# Designing a minibinder against a lipopolysaccharide heptosyltransferase family protein

The target is a lipopolysaccharide heptosyltransferase family protein from a Gammaproteobacteria bacterium.

Target sequence: MERENKRFLIALLRFHGDMVLITPLISTIKRLYPHATIDVLVYKGTAKVLLDDYRINKTYEAHLSSETSFLKKIYKEIRLCLDLKKEKYDYAIFLTTQWRMALFSRLISDAKRAGVGDPKRRGAFWKNSFDVIFPEVGDNHILERKTLILNFFRF

Starting binder: SREARERELFQEMAVIIANDGRLIFAKAAELKRMKAEFERRRDNFPSEGDKARAAEDIDDTTDEVGRMITSMLQKALRILEKIDAL

Computed backbone of the complex, before any changes:
């Protein structure tokens, strides 16, 4: 299996224009893996900024608060999880701290998975859902994230 | 028939979600009560050790809820895989 065929998932569940913050991460991945496939997981309706980035192969949409029944909510979530699992990602990077990120990570467990630290996510369930956890950092966020990304993708 | 097997598998999934979901909601209600008691006693714990133990119990119960949800979803996902294979 060739290194240049690596498949990446980048998950960012935010409501605002923070979507541009993944562009440097995409650039770093493409520099290291020029033939990488990069998919993104975002909230439904928040992908408009990302639609112009040709480097993104596929956009998966996580549902927002739904008024559907509990059973339908679970079905939609496991359907999304199965679709992600079938992609056979080599690497998954979870940039936000919703509990559902830990669930996604655990259900697609074949990938090498990175999460983000948060003071409200101190328990073993969160910490054991990822292979690496990026620390929360201040104004040096992008630089430290790049370094951690390079260490995370060791071959 | 294929349609009959599909209905049986969806019914099995619904039973799993209903049964595990009931247990998860019960454990989540327990966790909510523990958090409320912790907040009520925040400055009135007998010792720092007792406060730390209560916080640890909350963290452990939070982890248990997470594991219960993961287990339910894994079971449901395996059934969904069977449905897709029909």
């Amino acid at each position: 299996m060739e290194r240049e065929n690596k498949r990446f998932l980048i998950a960012l569940l935010r409501f605002h224009g923070d979507m541009v913050l993944i562009t440097p991460l995409i650039s770093t991945i493409k520099r290291l893996y020029p033939h990488a496939t990069i998919d993104v997981l975002v909230y439904k309706g928040t992908a408009k900024v990302l639609l112009d980035d040709y480097r993104i192969n596929k956009t998966y949409e996580a549902h927002l608060s739904s008024e559907t029944s509990f059973l339908k909510k679970i079905y939609k979530e496991i359907r999304l999880c199965l679709d992600l699992k079938k992609e056979k990602y080599d690497y998954a990077i979870f940039l936000t701290t919703q509990w559902r990120m830990a669930l996604f990570s655990r259900l697609i467990s074949d990938a090498k998975r990175a999460g983000v630290g948060d003071p409200k996510r101190r328990g073993a369930f969160w910490k054991n859902s990822f292979d690496v956890i990026f620390p929360e950092v201040g104004d040096n966020h992008i630089l430290e994230r790049k370094t951690l990304i390079l260490n995370f993708f060791r071959f | 028939s294929r349609e009959a097997r599909e209905r049986e598998l969806f019914q099995e999934m619904a039973v799993i979600i209903a049964n595990d979901g009931r247990l998860i909601f019960a454990k989540a209600a327990e966790l909510k009560r523990m958090k409320a008691e912790f907040e009520r006693r925040r400055d009135n714990f007998p010792s720092e050790g007792d406060k730390a133990r209560a916080a640890e119990d909350i963290d452990d119960t939070t982890d248990e809820v997470g594991r219960m949800i993961t287990s339910m979803l894994q079971k449901a996902l395996r059934i969904l895989e069977k449905i897709d294979a029909l």

Every structure and change in binding described here is a computed prediction, not a measurement.

## The helix faces around the target's L107 and F70

Does changing the binder's Q to L at position 74 favour or disfavour binding?

It is predicted to disfavour binding strongly. Q74, on the binder's second helix, only grazes the target's L107, and with leucine there the complex cannot be modelled reliably. So faint an original contact does not explain so large a loss.

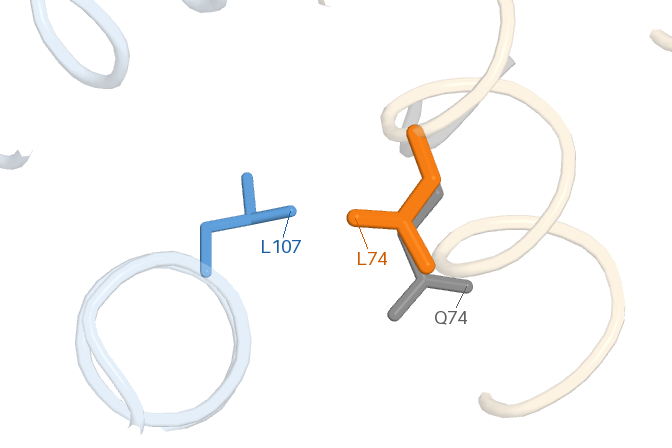
Q to L at binder position 74 beside the target's L107, with the old side chain gray, the new one orange and target residues blue. The close-ups each come from a single predicted structure, whose polar contacts are dashed; some don't hold up in repeat predictions, and the text doesn't count them.

Will the target be bound less tightly after I to K at position 17?

Yes, far less tightly, according to the prediction. I17, on the binder's first helix, rests against the target's F70, L71 and I74, whereas the lysine mutant finds no dependable placement. Pressing a charge into this hydrophobic patch is probably costly.

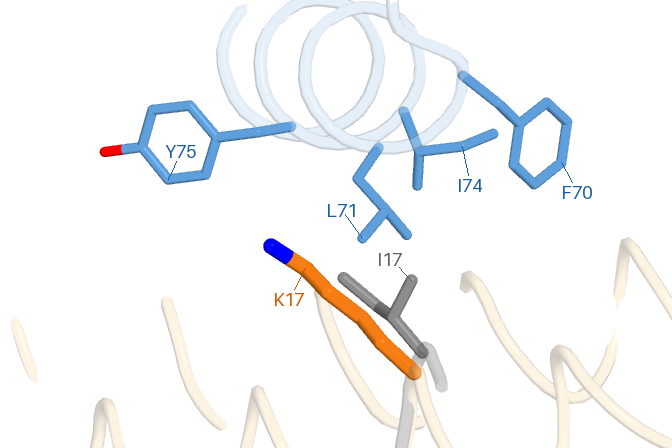
I to K at binder position 17, with the target's F70, L71, I74 and Y75.

## The surface around the target's I78

Does L to I at position 80 help or harm binding?

It harms predicted binding greatly. L80, near the end of the second helix, lies against the target's I78, R79 and L82. Isoleucine keeps I78 and reaches Y75 but loses the other two, and the binder's M13 also leaves I78. Branching next to the backbone may be the wrong shape here.

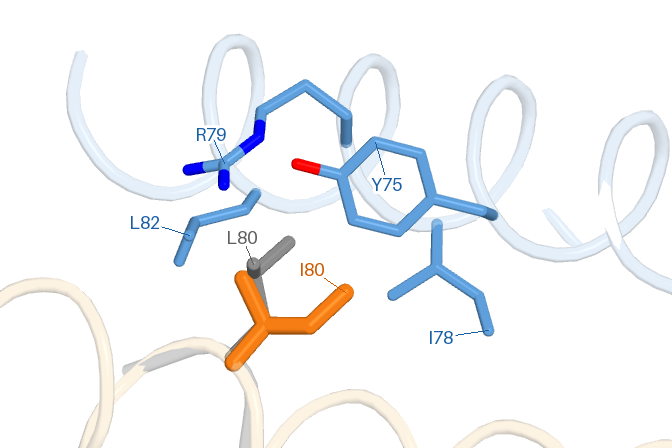
L to I at binder position 80, with the target's Y75, I78, R79 and L82.

Is binding favoured or disfavoured by L to Y at position 80?

It is heavily disfavoured in the model. Leucine's fit against the target's I78, R79 and L82 gives way to an uncertain binding arrangement. A broad, rigid ring may not fit this space.

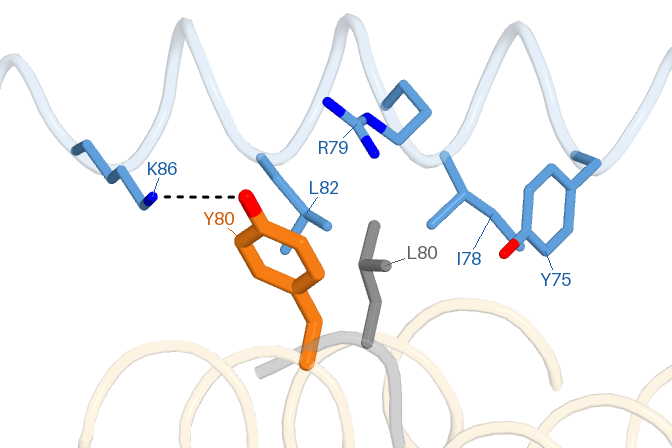
L to Y at binder position 80, shown with target residues Y75, I78, R79, L82 and K86.

Will the binder hold less tightly after L to N at position 73?

Yes, the predicted hold is much weaker. L73 sits on the second helix among the target's I74, I78, L103 and L107, and asparagine yields no trustworthy complex. A short polar amide is probably a poor partner for these oily side chains.

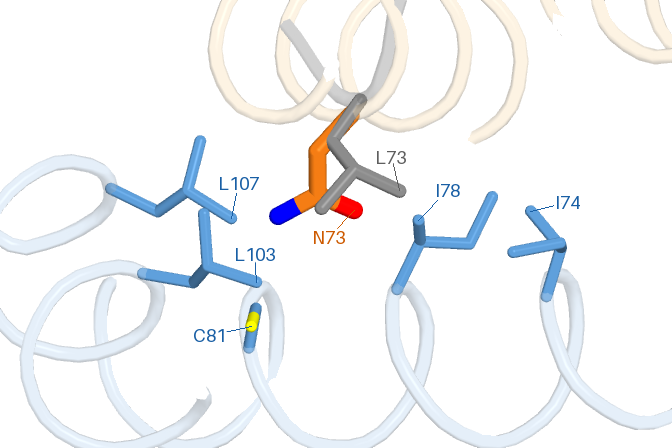
L to N at binder position 73, laid onto the earlier design's pose, with the target's I74, I78, C81, L103 and L107.

Is L to F at position 80 a help or a harm?

It does substantial harm to computed binding. As with tyrosine, no convincing arrangement replaces leucine's contacts with the target's I78, R79 and L82. Phenylalanine lacks the hydroxyl, which points to the ring itself as the difficulty.

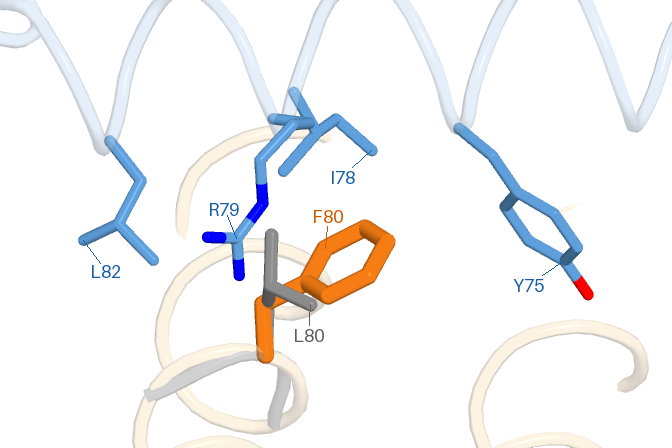
L to F at binder position 80, among target residues Y75, I78, R79 and L82.

Does L to V at position 73 work for or against binding?

It works against predicted binding. Valine still meets the target's L103 and L107 but drops I74 and I78. The binder's I69 gains the target's W99, while its M13, I17 and T62 lose I78, F70 and W99 respectively. Valine is hydrophobic but seems too short to span the site.

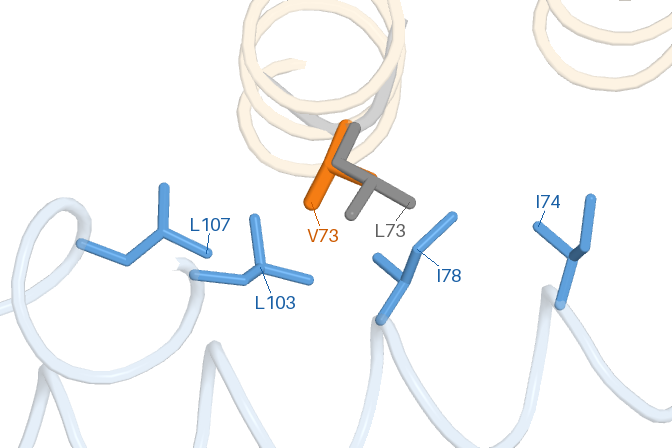
L to V at binder position 73, with the target's I74, I78, L103 and L107.

Will the target be held less tightly after L to Y at position 73?

No, it is predicted to be held more tightly. Tyrosine keeps all of leucine's partners and adds the target's E77. The binder's L77 also gains the target's L107, though its M13 loses I78. Alongside asparagine and valine, this suggests a site that rewards a large nonpolar surface. This mutant becomes the best design so far, and Y73 carries forward.

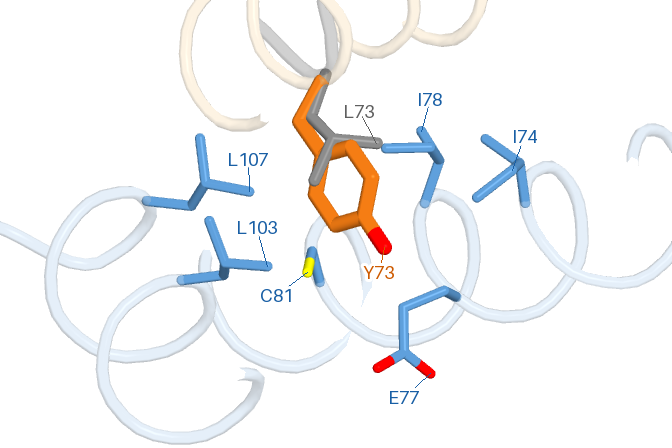
L to Y at binder position 73, shown with target residues I74, E77, I78, C81, L103 and L107.

## The target's W99 and the loop before F125

Does G to L at position 66 help or harm?

It helps, by prediction. G66, on the second helix, only brushes the target's L103 and F125. Leucine nestles against W99 and F125, and the binder's R67 now meets F125 too. It probably fills a gap beside these rings, and leucine also suits a helix better than glycine. L66 joins Y73 in the best design so far.

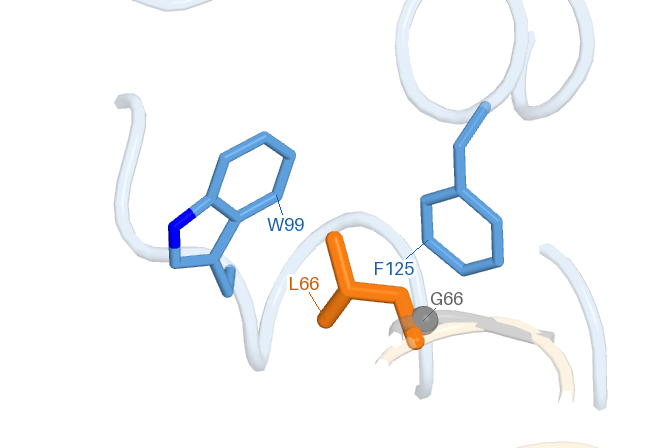
G to L at binder position 66, with the target's W99 and F125.

Does D to K at position 59 favour or disfavour binding?

It does neither appreciably in the model. D59, earlier on the same helix, forms a salt bridge with R122 in a target loop. Lysine gives that up and touches the target's G123, while the binder's T62 loses W99. The salt bridge appears dispensable, and the substitution is not kept.

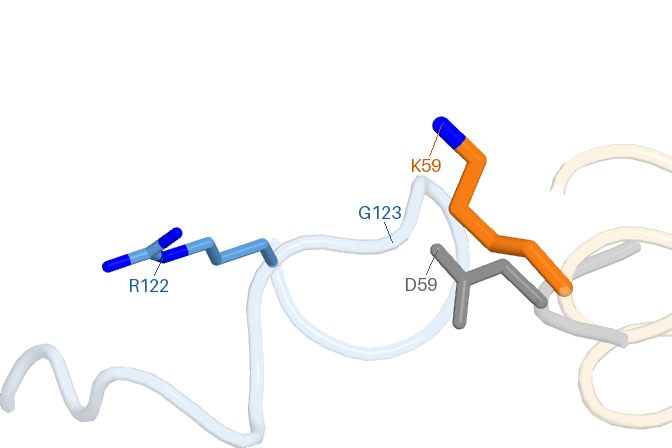
D to K at binder position 59, beside the target's R122 and G123.

## The second helix along the target's I74, R106 and L82

Will binding be weaker after M to N at position 72?

Yes, it is expected to be weaker. M72 leans on the target's I74, while asparagine makes no lasting contact. On the binder's first helix, A14 and I17 also lose the target's L71 and F70. Methionine's long nonpolar chain may help seat both helices, and it stays.

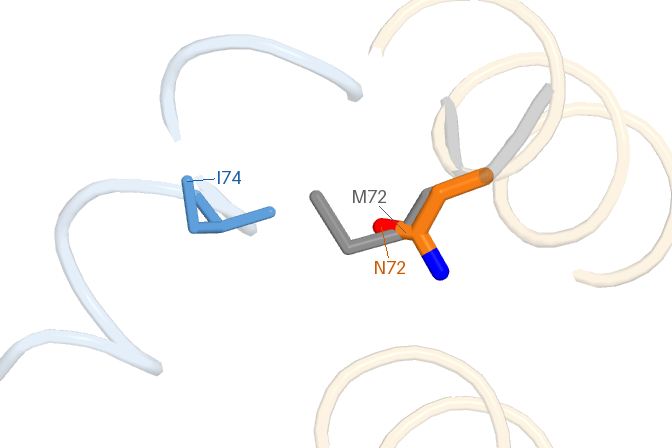
M to N at binder position 72, with the target's I74.

Is T to Q at position 70 helpful or harmful?

It is helpful to predicted binding. T70 lies against the target's R106. Glutamine keeps that contact, adds a hydrogen bond to R106 and reaches F125. The binder's L66 gains the target's L103, while its L77 loses L107. The longer side chain plausibly brings an amide within reach of the arginine. Q70 joins L66 and Y73 in the best design so far.

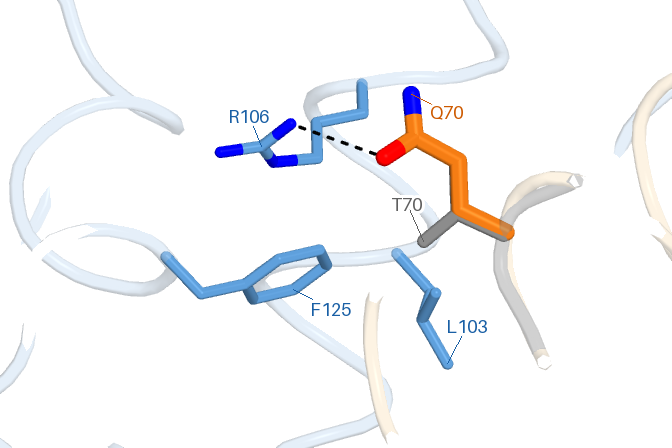
T to Q at binder position 70, with the target's L103, R106 and F125.

Does L to M at position 80 work for or against binding?

Neither, as computed binding is about the same. Methionine preserves leucine's contacts with the target's I78, R79 and L82. The binder's M13 and I17 gain Y75 and its L77 regains L107, without clear benefit. A flexible chain can apparently adopt the shape that isoleucine and the rings cannot. L80 stays.

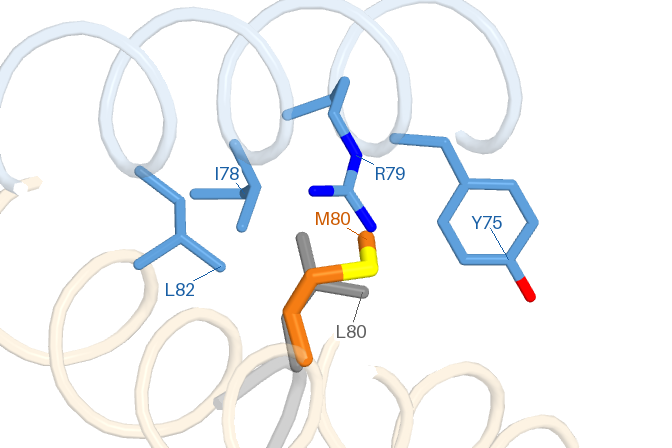
L to M at binder position 80, alongside the target's Y75, I78, R79 and L82.

Will the target be bound less tightly after I to Q at position 69?

No, about equally tightly in the prediction. Both side chains touch the target's L103, so this contact seems not to need a fully hydrophobic residue. I69 is retained.

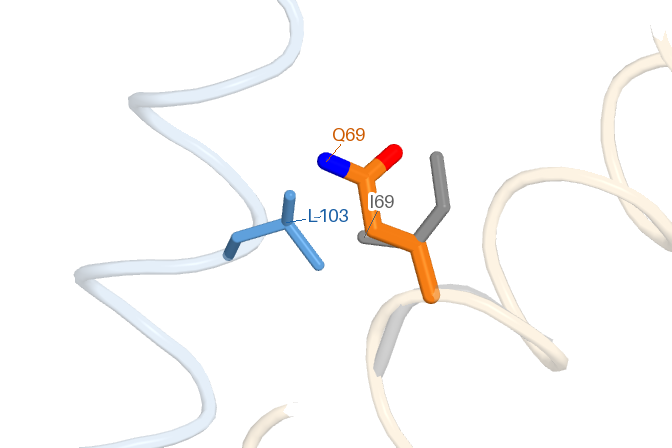
I to Q at binder position 69, beside the target's L103.

Does Q to W at position 74 help or harm?

Neither, really, as far as predicted binding goes. Where glutamine skims the target's L107, tryptophan lies against both L107 and K85, but the binder's E81 loses its salt bridge to K85. These changes may cancel. The contacts do not explain why leucine fared so much worse here, though it was tried in the starting binder. Q74 stays.

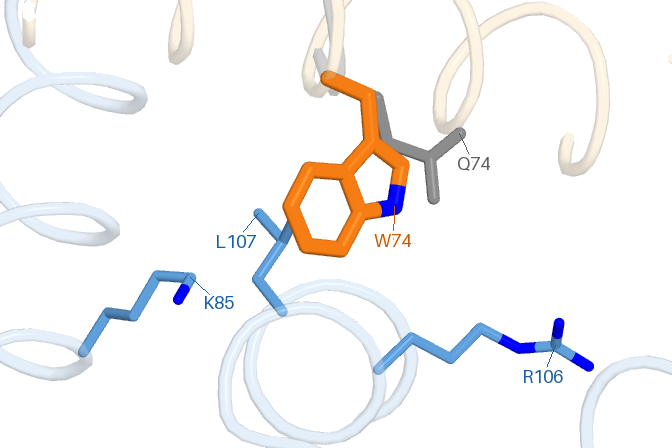
Q to W at binder position 74, with the target's K85, R106 and L107.

## The whole interface

The best design overall carries G to L at position 66, T to Q at position 70 and L to Y at position 73. It is predicted to bind far better than the starting binder, with a confidently modelled interface.

Final binder: SREARERELFQEMAVIIANDGRLIFAKAAELKRMKAEFERRRDNFPSEGDKARAAEDIDDTTDEVLRMIQSMYQKALRILEKIDAL

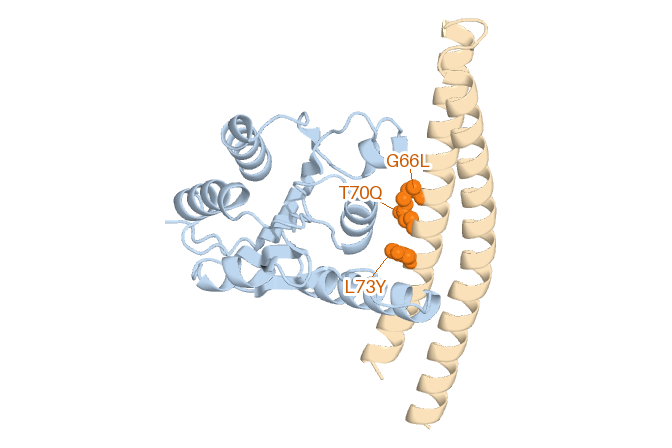
The final complex, with the target pale blue, the binder pale orange and the side chains that differ from the start as orange spheres.

What does this target want from a binder?

The predictions favour a well-fitted hydrophobic face. On the binder, that means a large side chain such as tyrosine at position 73, spanning the target's I74, I78, L103 and L107, and leucine at 66 against W99 and F125. They also favour isoleucine at 17, methionine at 72, and leucine or methionine at 80. Beside this face, glutamine at 70 offers the target's R106 a hydrogen bond. Binder positions 59 and 69 each tolerate the alternative tried.

The predictions argue against lysine at binder position 17, asparagine at 72 or 73, valine at 73, isoleucine or the tested aromatics at 80, and leucine at 74. Extra bulk appears to pay only where the target has a matching space for it.